A binder for the sporulation protein SsgA of Actinomycetes faces two chemical demands at one site. The edge of a target strand offers backbone groups that need hydrogen-bond partners, while the leucines and aromatic rings beside it need cover from water. The starting design, a 77-residue minibinder, pairs its second strand with that edge and lays its first helix against the nonpolar surface.

Target sequence: MFNETRIGTATVVEFIRPDGTVEPMNVDLQYRSDDPHAVTMRFQTRDQESTWVCGRELLSDGLLSPAGIGDVRLRPDHGDVLVLELFTEDSHAVFHLSADELGRFLDSTYAVVPAGREALDFELLLKDLLA

Starting binder: MPPIYEVKAEVYDAEGRLLKTFYYIFNSEETLLQIIEILARAAVESDKEIIVRPASKAAEGAVERYAELVEELRREQ

Co-folded model of the target and the binder:
């Protein structure tokens, strides 16, 4: 029996440009029970050729205290702000997220697949990777 | 602090056009290696080419495993 549950939410984050200006940006968060370790972040553009797939545990750790060094860093800041820094091959992006919004999204993922109960479905994941 | 594993995967069609780019970012090598197996199977079972590169030094071993898996799966074809 092939059952999967998909949950998703659209949220608005603040993209902090290198010159310090702030741009609101739409981000789709997605979670799938058959890819249970991963949260997908898709930044709203006309061309959706790149997708950021982040470990659920990494995001959960980052809500409580600084997580990551080097290329990906996630840390709580003042108030409800969560700072996400992403370094790619040729860029550095800084985002401010709502810790409450991310936390609620993660809670909904744990309601679907509790920590320690993750099981991958290779056939479904293979199909979706190529779609 | 435990290392963070980052892998970049690029999916190309049969004509060599870039279709998709994925950045996989995990604090668990075990979890990343499960994803690596899926990527390798996709590369072998489709007409797509999937180029996988480490985007952090910690991910170099996982990318080497990707190359090994693709070779192993192709010999089984």
């Amino acid at each position: 029996m092939f059952n999967e549950t998909r949950i998703g939410t659209a949220t608005v984050v603040e993209f902090i440009r290198p010159d310090g200006t702030v741009e609101p940006m739409n981000v789709d968060l997605q979670y799938r029970s058959d890819d249970p370790h991963a949260v997908t972040m898709r930044f709203q553009t006309r061309d959706q050729e790149s997708t950021w797939v982040c470990g659920r545990e990494l995001l959960s750790d980052g809500l409580l205290s600084p997580a990551g060094i080097g290329d990906v860093r996630l840390r709580p800041d003042h108030g409800d702000v969560l700072v996400l820094e992403l370094f790619t091959e040729d860029s550095h992006a800084v985002f401010h997220l709502s810790a409450d919004e991310l936390g609620r999204f993660l809670d909904s993922t744990y309601a679907v697949v509790p920590a320690g109960r993750e099981a991958l479905d290779f056939e479904l994941l293979l199909k979706d990777l190529l779609a | 602090m435990p290392p963070i594993y980052e892998v970049k995967a690029e999916v190309y069609d049969a004509e060599g056009r870039l279709l998709k780019t994925f950045y996989y970012i995990f604090n668990s090598e075990e979890t990343l290696l499960q994803i690596i197996e899926i990527l390798a199977r996709a590369a072998v079972e489709s007409d797509k080419e999937i180029i996988v590169r480490p985007a952090s030094k910690a991910a170099e071993g996982a990318v080497e495993r990707y190359a090994e898996l693709v070779e192993e799966l192709r010999r089984e074809q």

None of these binders has been made or assayed; all structures and binding effects are predictions. Each mutant is compared with the reference, the best design so far, which at first is the starting binder. Edits are always to the binder.

## Mutant 1: I25L

What does I25L, which moves a side-chain branch in the second strand, do?

Result: Computed binding goes down. Binder I25 hydrogen-bonds through its backbone to target V53 and G55 and rests against W52, L58 and V72. The mutant has no reliably predicted placement. Isoleucine's branch near the backbone favors strands, so leucine may support the pairing less well.

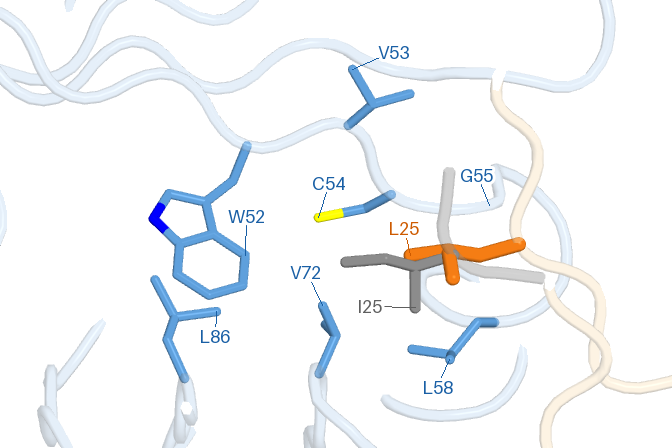
I25L among target W52, V53, G55, L58 and V72, with the old side chain gray, the new one orange and target residues blue. Only one of the repeated predictions is pictured each time, with dashes for its possible hydrogen bonds; the text goes by what most predictions agree on, which may be fewer bonds.

## Mutant 2: A55L

How does A55L, enlarging a loop side chain, fare?

Result: It lowers computed binding. The alanine only grazes target D71, and with leucine the binder's position becomes uncertain. So faint a contact does not explain the loss.

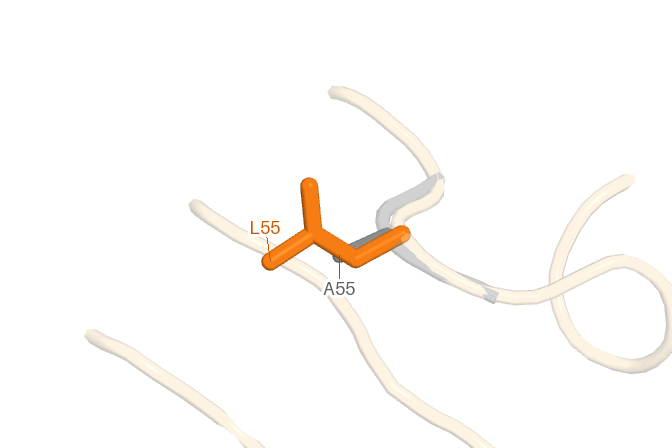
A55L, with no target residue near enough to be drawn.

## Mutant 3: R41A

What follows when R41A shortens a side chain in the first helix?

Result: Computed binding falls. Binder R41 lies against target L126, and the mutant cannot be placed with confidence. Arginine's long hydrocarbon stem probably covers the leucine in a way alanine cannot.

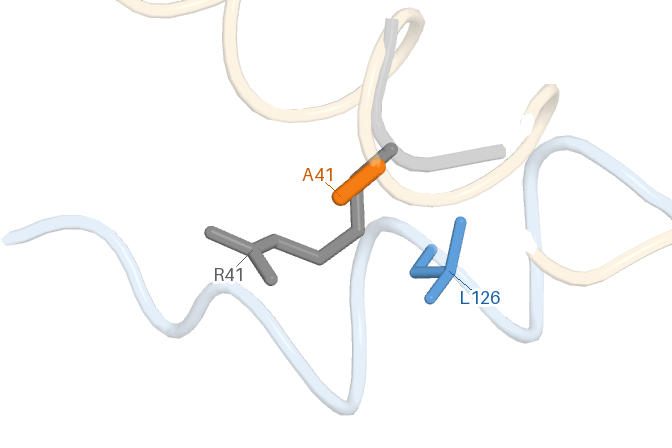
R41A beside target L126.

## Mutant 4: I25L and A42V

What if I25L in the strand is joined by A42V in the helix?

Result: The pair sends computed binding down. In the reference, I25 pairs with the target strand and A42 touches target L130; the mutant's arrangement is uncertain. I25L is unfavorable alone, so valine's own effect is unknown.

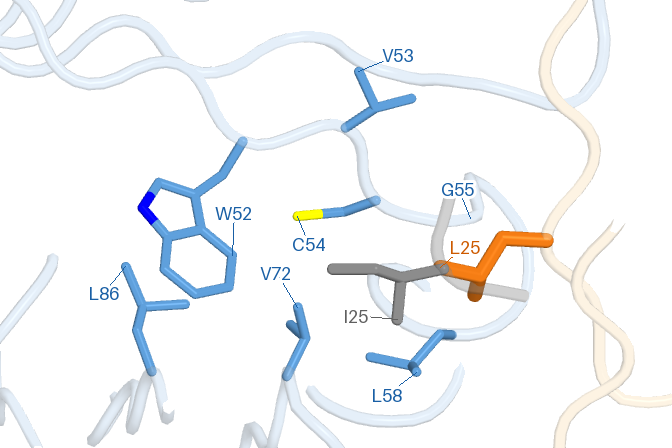
I25L with target W52, V53, G55, L58 and V72.

## Mutant 5: Q34R

How does Q34R, adding positive charge to the helix, compare?

Result: Computed binding drops. Binder Q34 leans on target L120, while no dependable complex emerges with arginine. Its length or charge may suit this spot poorly.

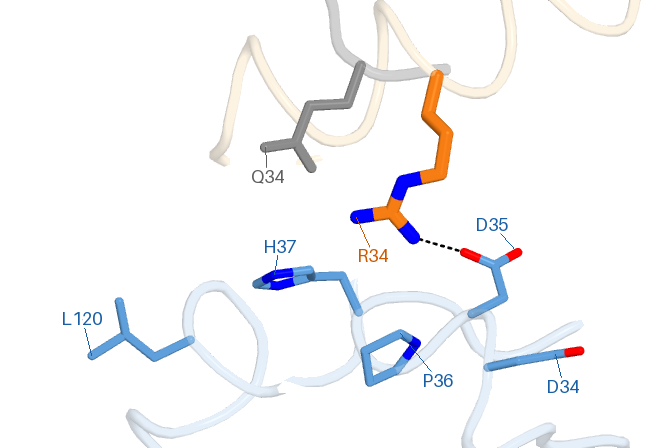
Q34R near target D35, H37 and L120.

## Mutant 6: A42W

What comes of A42W, a large ring on the helix?

Result: Down goes computed binding. The methyl of binder A42 meets target L130, and the tryptophan mutant has no settled placement. The ring plausibly lacks room between the two helices.

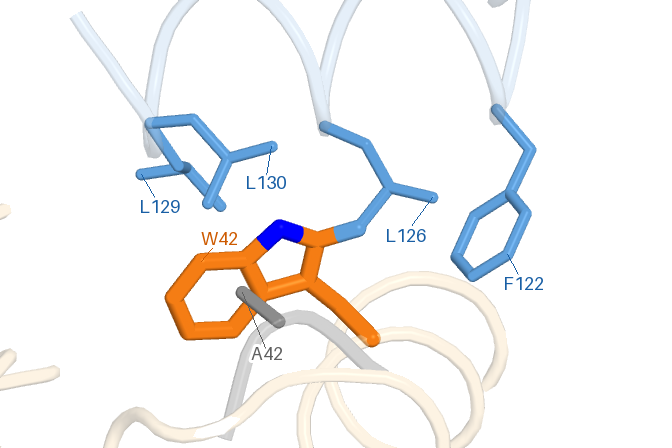
A42W with target F122, L126, L129 and L130.

## Mutant 7: K20F and S46M

What do two nonpolar edits, K20F in the second strand and S46M in a loop, bring?

Result: Together they reduce computed binding. Binder K20 hydrogen-bonds to the backbone of target L129 and A131, and S46 touches target L130. The new contacts cannot be read reliably. Phenylalanine cannot replace those hydrogen bonds, but either edit could be responsible.

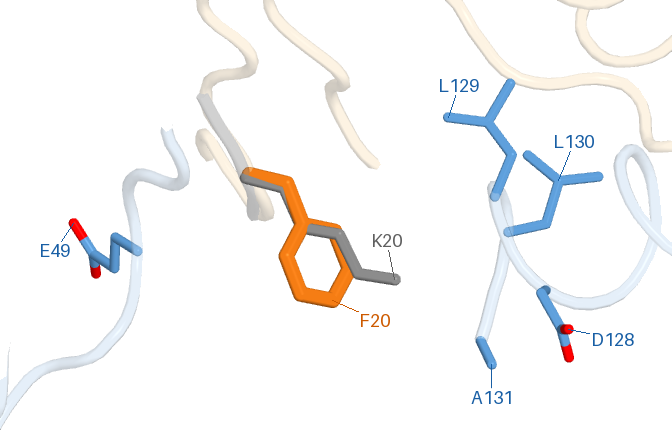
K20F near target E49, L129 and A131.

## Mutant 8: Y23H

Does Y23H, a smaller ring in the second strand, make a difference?

Result: Yes, computed binding goes down. Binder Y23 pairs its backbone with target T51 and V53 and lies against W52. Histidine leaves the complex poorly defined, perhaps because it covers the tryptophan less well.

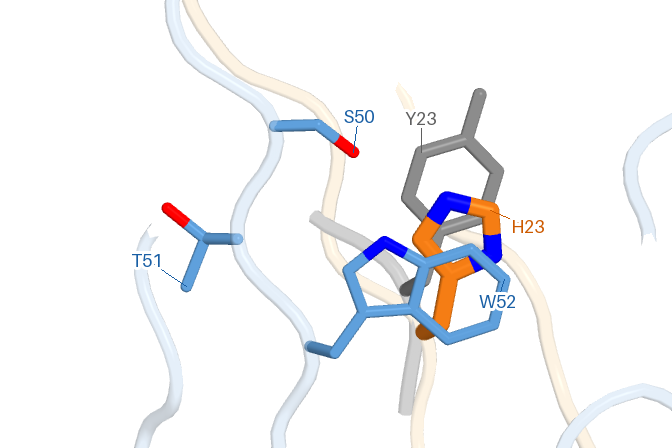
Y23H beside target S50, T51 and W52.

## Mutant 9: M1P and T31I

What happens with M1P at the chain's start and T31I in the helix?

Result: Computed binding goes up sharply, and this mutant becomes the reference. Binder M1 touches target P66, whereas P1 meets target I69; I31 keeps threonine's contact with target H37. Binder E6, F26 and S56 gain contacts with target V72, C54 and D71 respectively, while I25 leaves target V72. Proline may stiffen the terminus, and isoleucine suits a helix better than threonine, but their contributions cannot be separated.

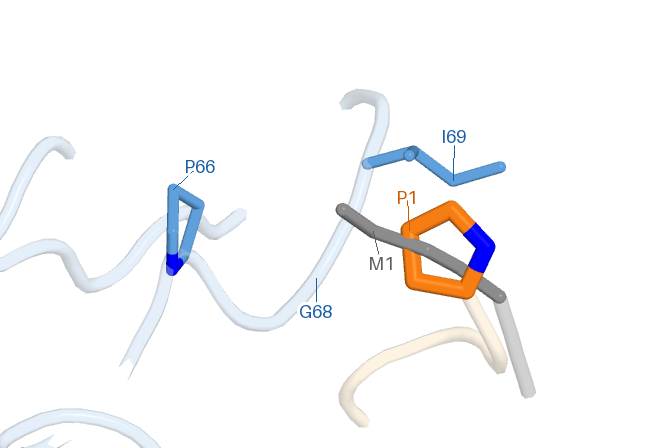
M1P with target P66, G68 and I69.

## Mutant 10: A55L

How does A55L behave alongside P1 and I31?

Result: Computed binding declines. Alanine skims target D71 and F87, leucine only D71. Some contacts appear elsewhere, but binder F26 leaves target C54 and binder K57 loses a backbone hydrogen bond to target D71, suggesting that the loop shifts unfavorably.

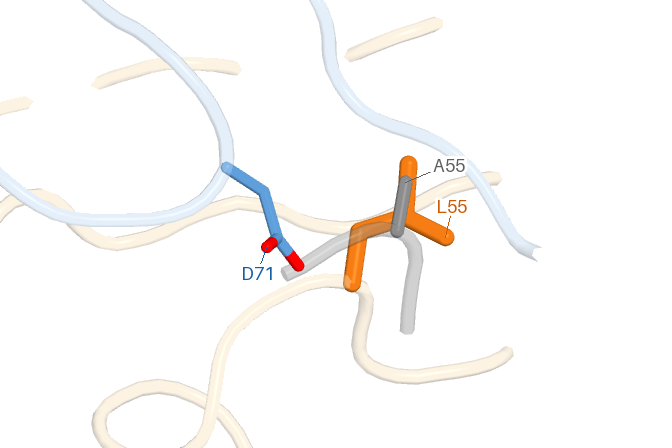
A55L beside target D71.

## Mutant 11: S56N

What does S56N, exchanging a loop hydroxyl for an amide, do?

Result: Computed binding falls steeply. Serine and asparagine both rest on target D71, so the contacts leave this large loss unexplained.

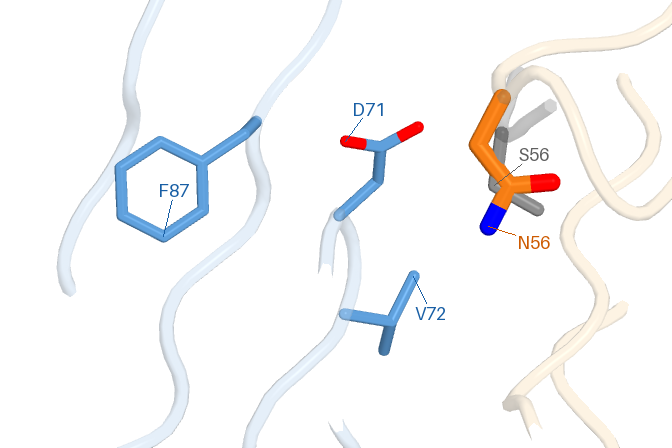
S56N near target D71, V72 and F87.

## Mutant 12: E6A

What if E6A removes a charge from the first strand?

Result: Computed binding rises, and E6A joins the reference. Glutamate lies against target V72, which alanine hardly reaches. Binder P1 gains target A67 and G68, and P2 forms a backbone hydrogen bond with that glycine, although binder R41 and S56 lose target L126 and D71. Removing an acid may relieve repulsion, since E6 sits near target D71 in the starting design.

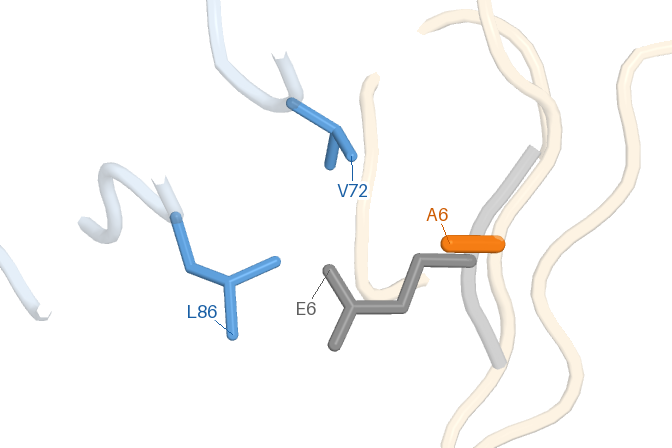
E6A with target V72 and L86.

## Mutant 13: I31Y

How does I31Y, an aromatic edit in the helix, fare?

Result: Computed binding stays about level, and the reference keeps I31. Tyrosine retains target H37 and adds L120, while binder Q34 gains target F122 and P1 loses target A67 and G68. These changes may offset one another.

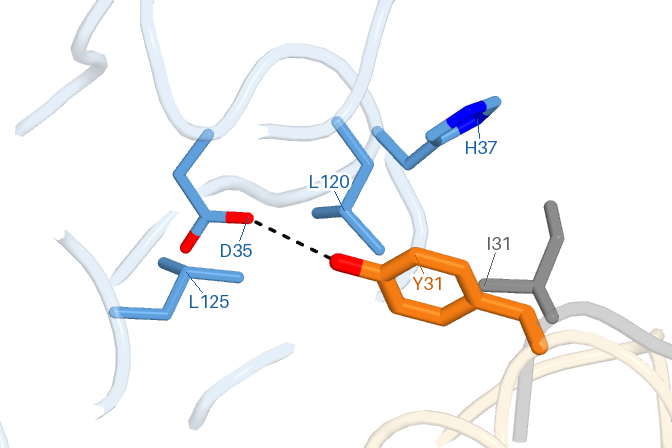
I31Y among target D35, H37, L120 and L125.

## Mutant 14: L18T

Does L18T, making a loop residue smaller and more polar, matter?

Result: There is little change in computed binding, and the edit is not kept. Leucine just brushes target Q48 and threonine has no lasting contact, consistent with a peripheral position.

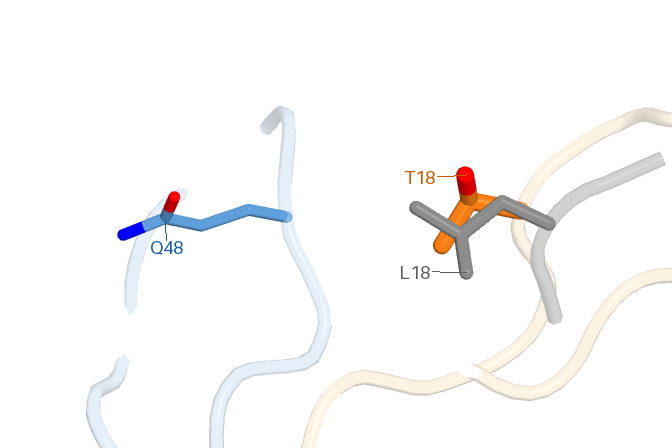
L18T near target Q48.

## Mutant 15: F26L and A42E

What follows from F26L in the second strand with A42E in the helix?

Result: Computed binding goes far down. Binder F26 fits against target H37, A38, V53 and G55, whereas leucine merely skims V53, G55 and L58. Binder A42 touches target L129 and L130, but glutamate keeps only L130. Lost ring contacts and a charge among leucines could both contribute.

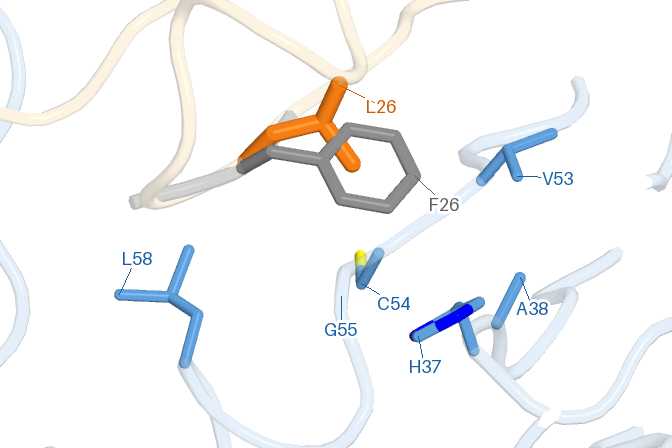
F26L with target H37, A38, V53, G55 and L58.

## Mutant 16: F26L

What does F26L do alone?

Result: It brings computed binding down steeply. The ring's contacts with target H37, A38, V53 and G55 give way to glancing ones with C54, G55 and L58. Leucine seems too small to span this surface. F26L suffices for a large loss, leaving the cost of A42E unresolved.

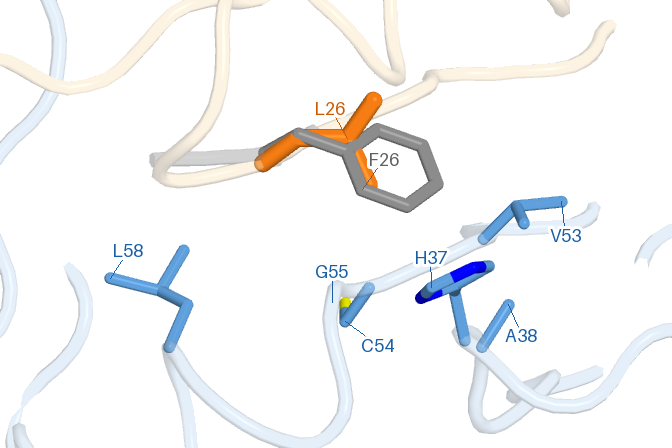
F26L among target H37, A38, V53, C54 and G55.

## Mutant 17: A55L

How does A55L fare in a reference carrying P1, A6 and I31?

Result: Computed binding goes up, and the edit is kept. Alanine lightly touches target D71 and V72; leucine also reaches L86 and T88, still lightly. Binder P1 trades target G68 for P66. Only E6A distinguishes this mutant from mutant 10, so trimming the glutamate may make room for leucine, which would fit both losses with E6 present.

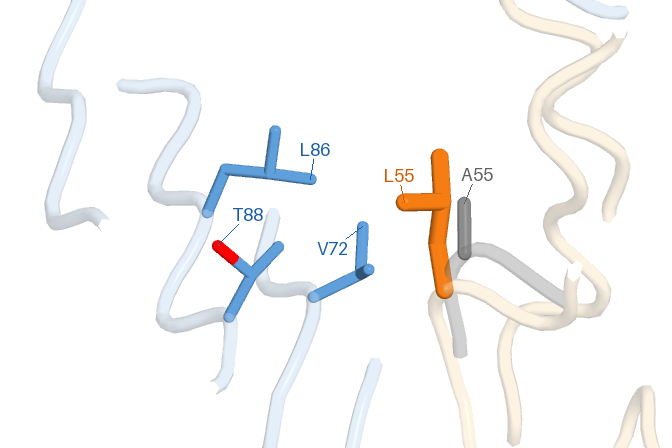
A55L beside target V72, L86 and T88.

## What does SsgA want from a binder?

The best design is mutant 17, carrying M1P, E6A, T31I and A55L. Its computed binding is far above the start's, and its interface is confidently predicted.

Final binder: PPPIYAVKAEVYDAEGRLLKTFYYIFNSEEILLQIIEILARAAVESDKEIIVRPLSKAAEGAVERYAELVEELRREQ

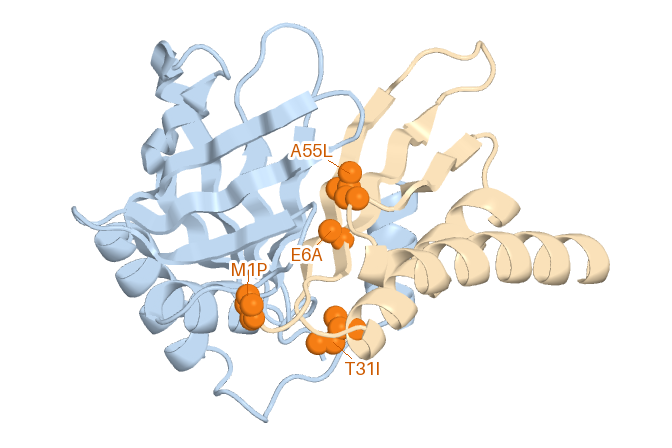
The final complex, with the target pale blue, the binder pale orange and side chains that differ from the start as orange spheres.

The predictions favor a binder strand whose T21, Y23 and I25 pair with the backbone of target E49, T51, V53 and G55. On that strand they prefer tyrosine at 23 and isoleucine at 25 against target W52, and especially phenylalanine at 26 against target H37 and A38.

In the models, the binder's helix covers target L120, F122, L125, L126, L129 and L130. It does best with glutamine at 34, a long side chain at 41 and a small one at 42, while 31 accepts isoleucine or tyrosine. Proline at 1 is favored in combination with I31, serine is preferred at 56, and leucine at 55 helps only with alanine at 6.

The predictions argue against leucine at 25 or 26, histidine at 23, arginine at 34, alanine at 41, tryptophan at 42, asparagine at 56, and nonpolar edits at 20 and 46 together.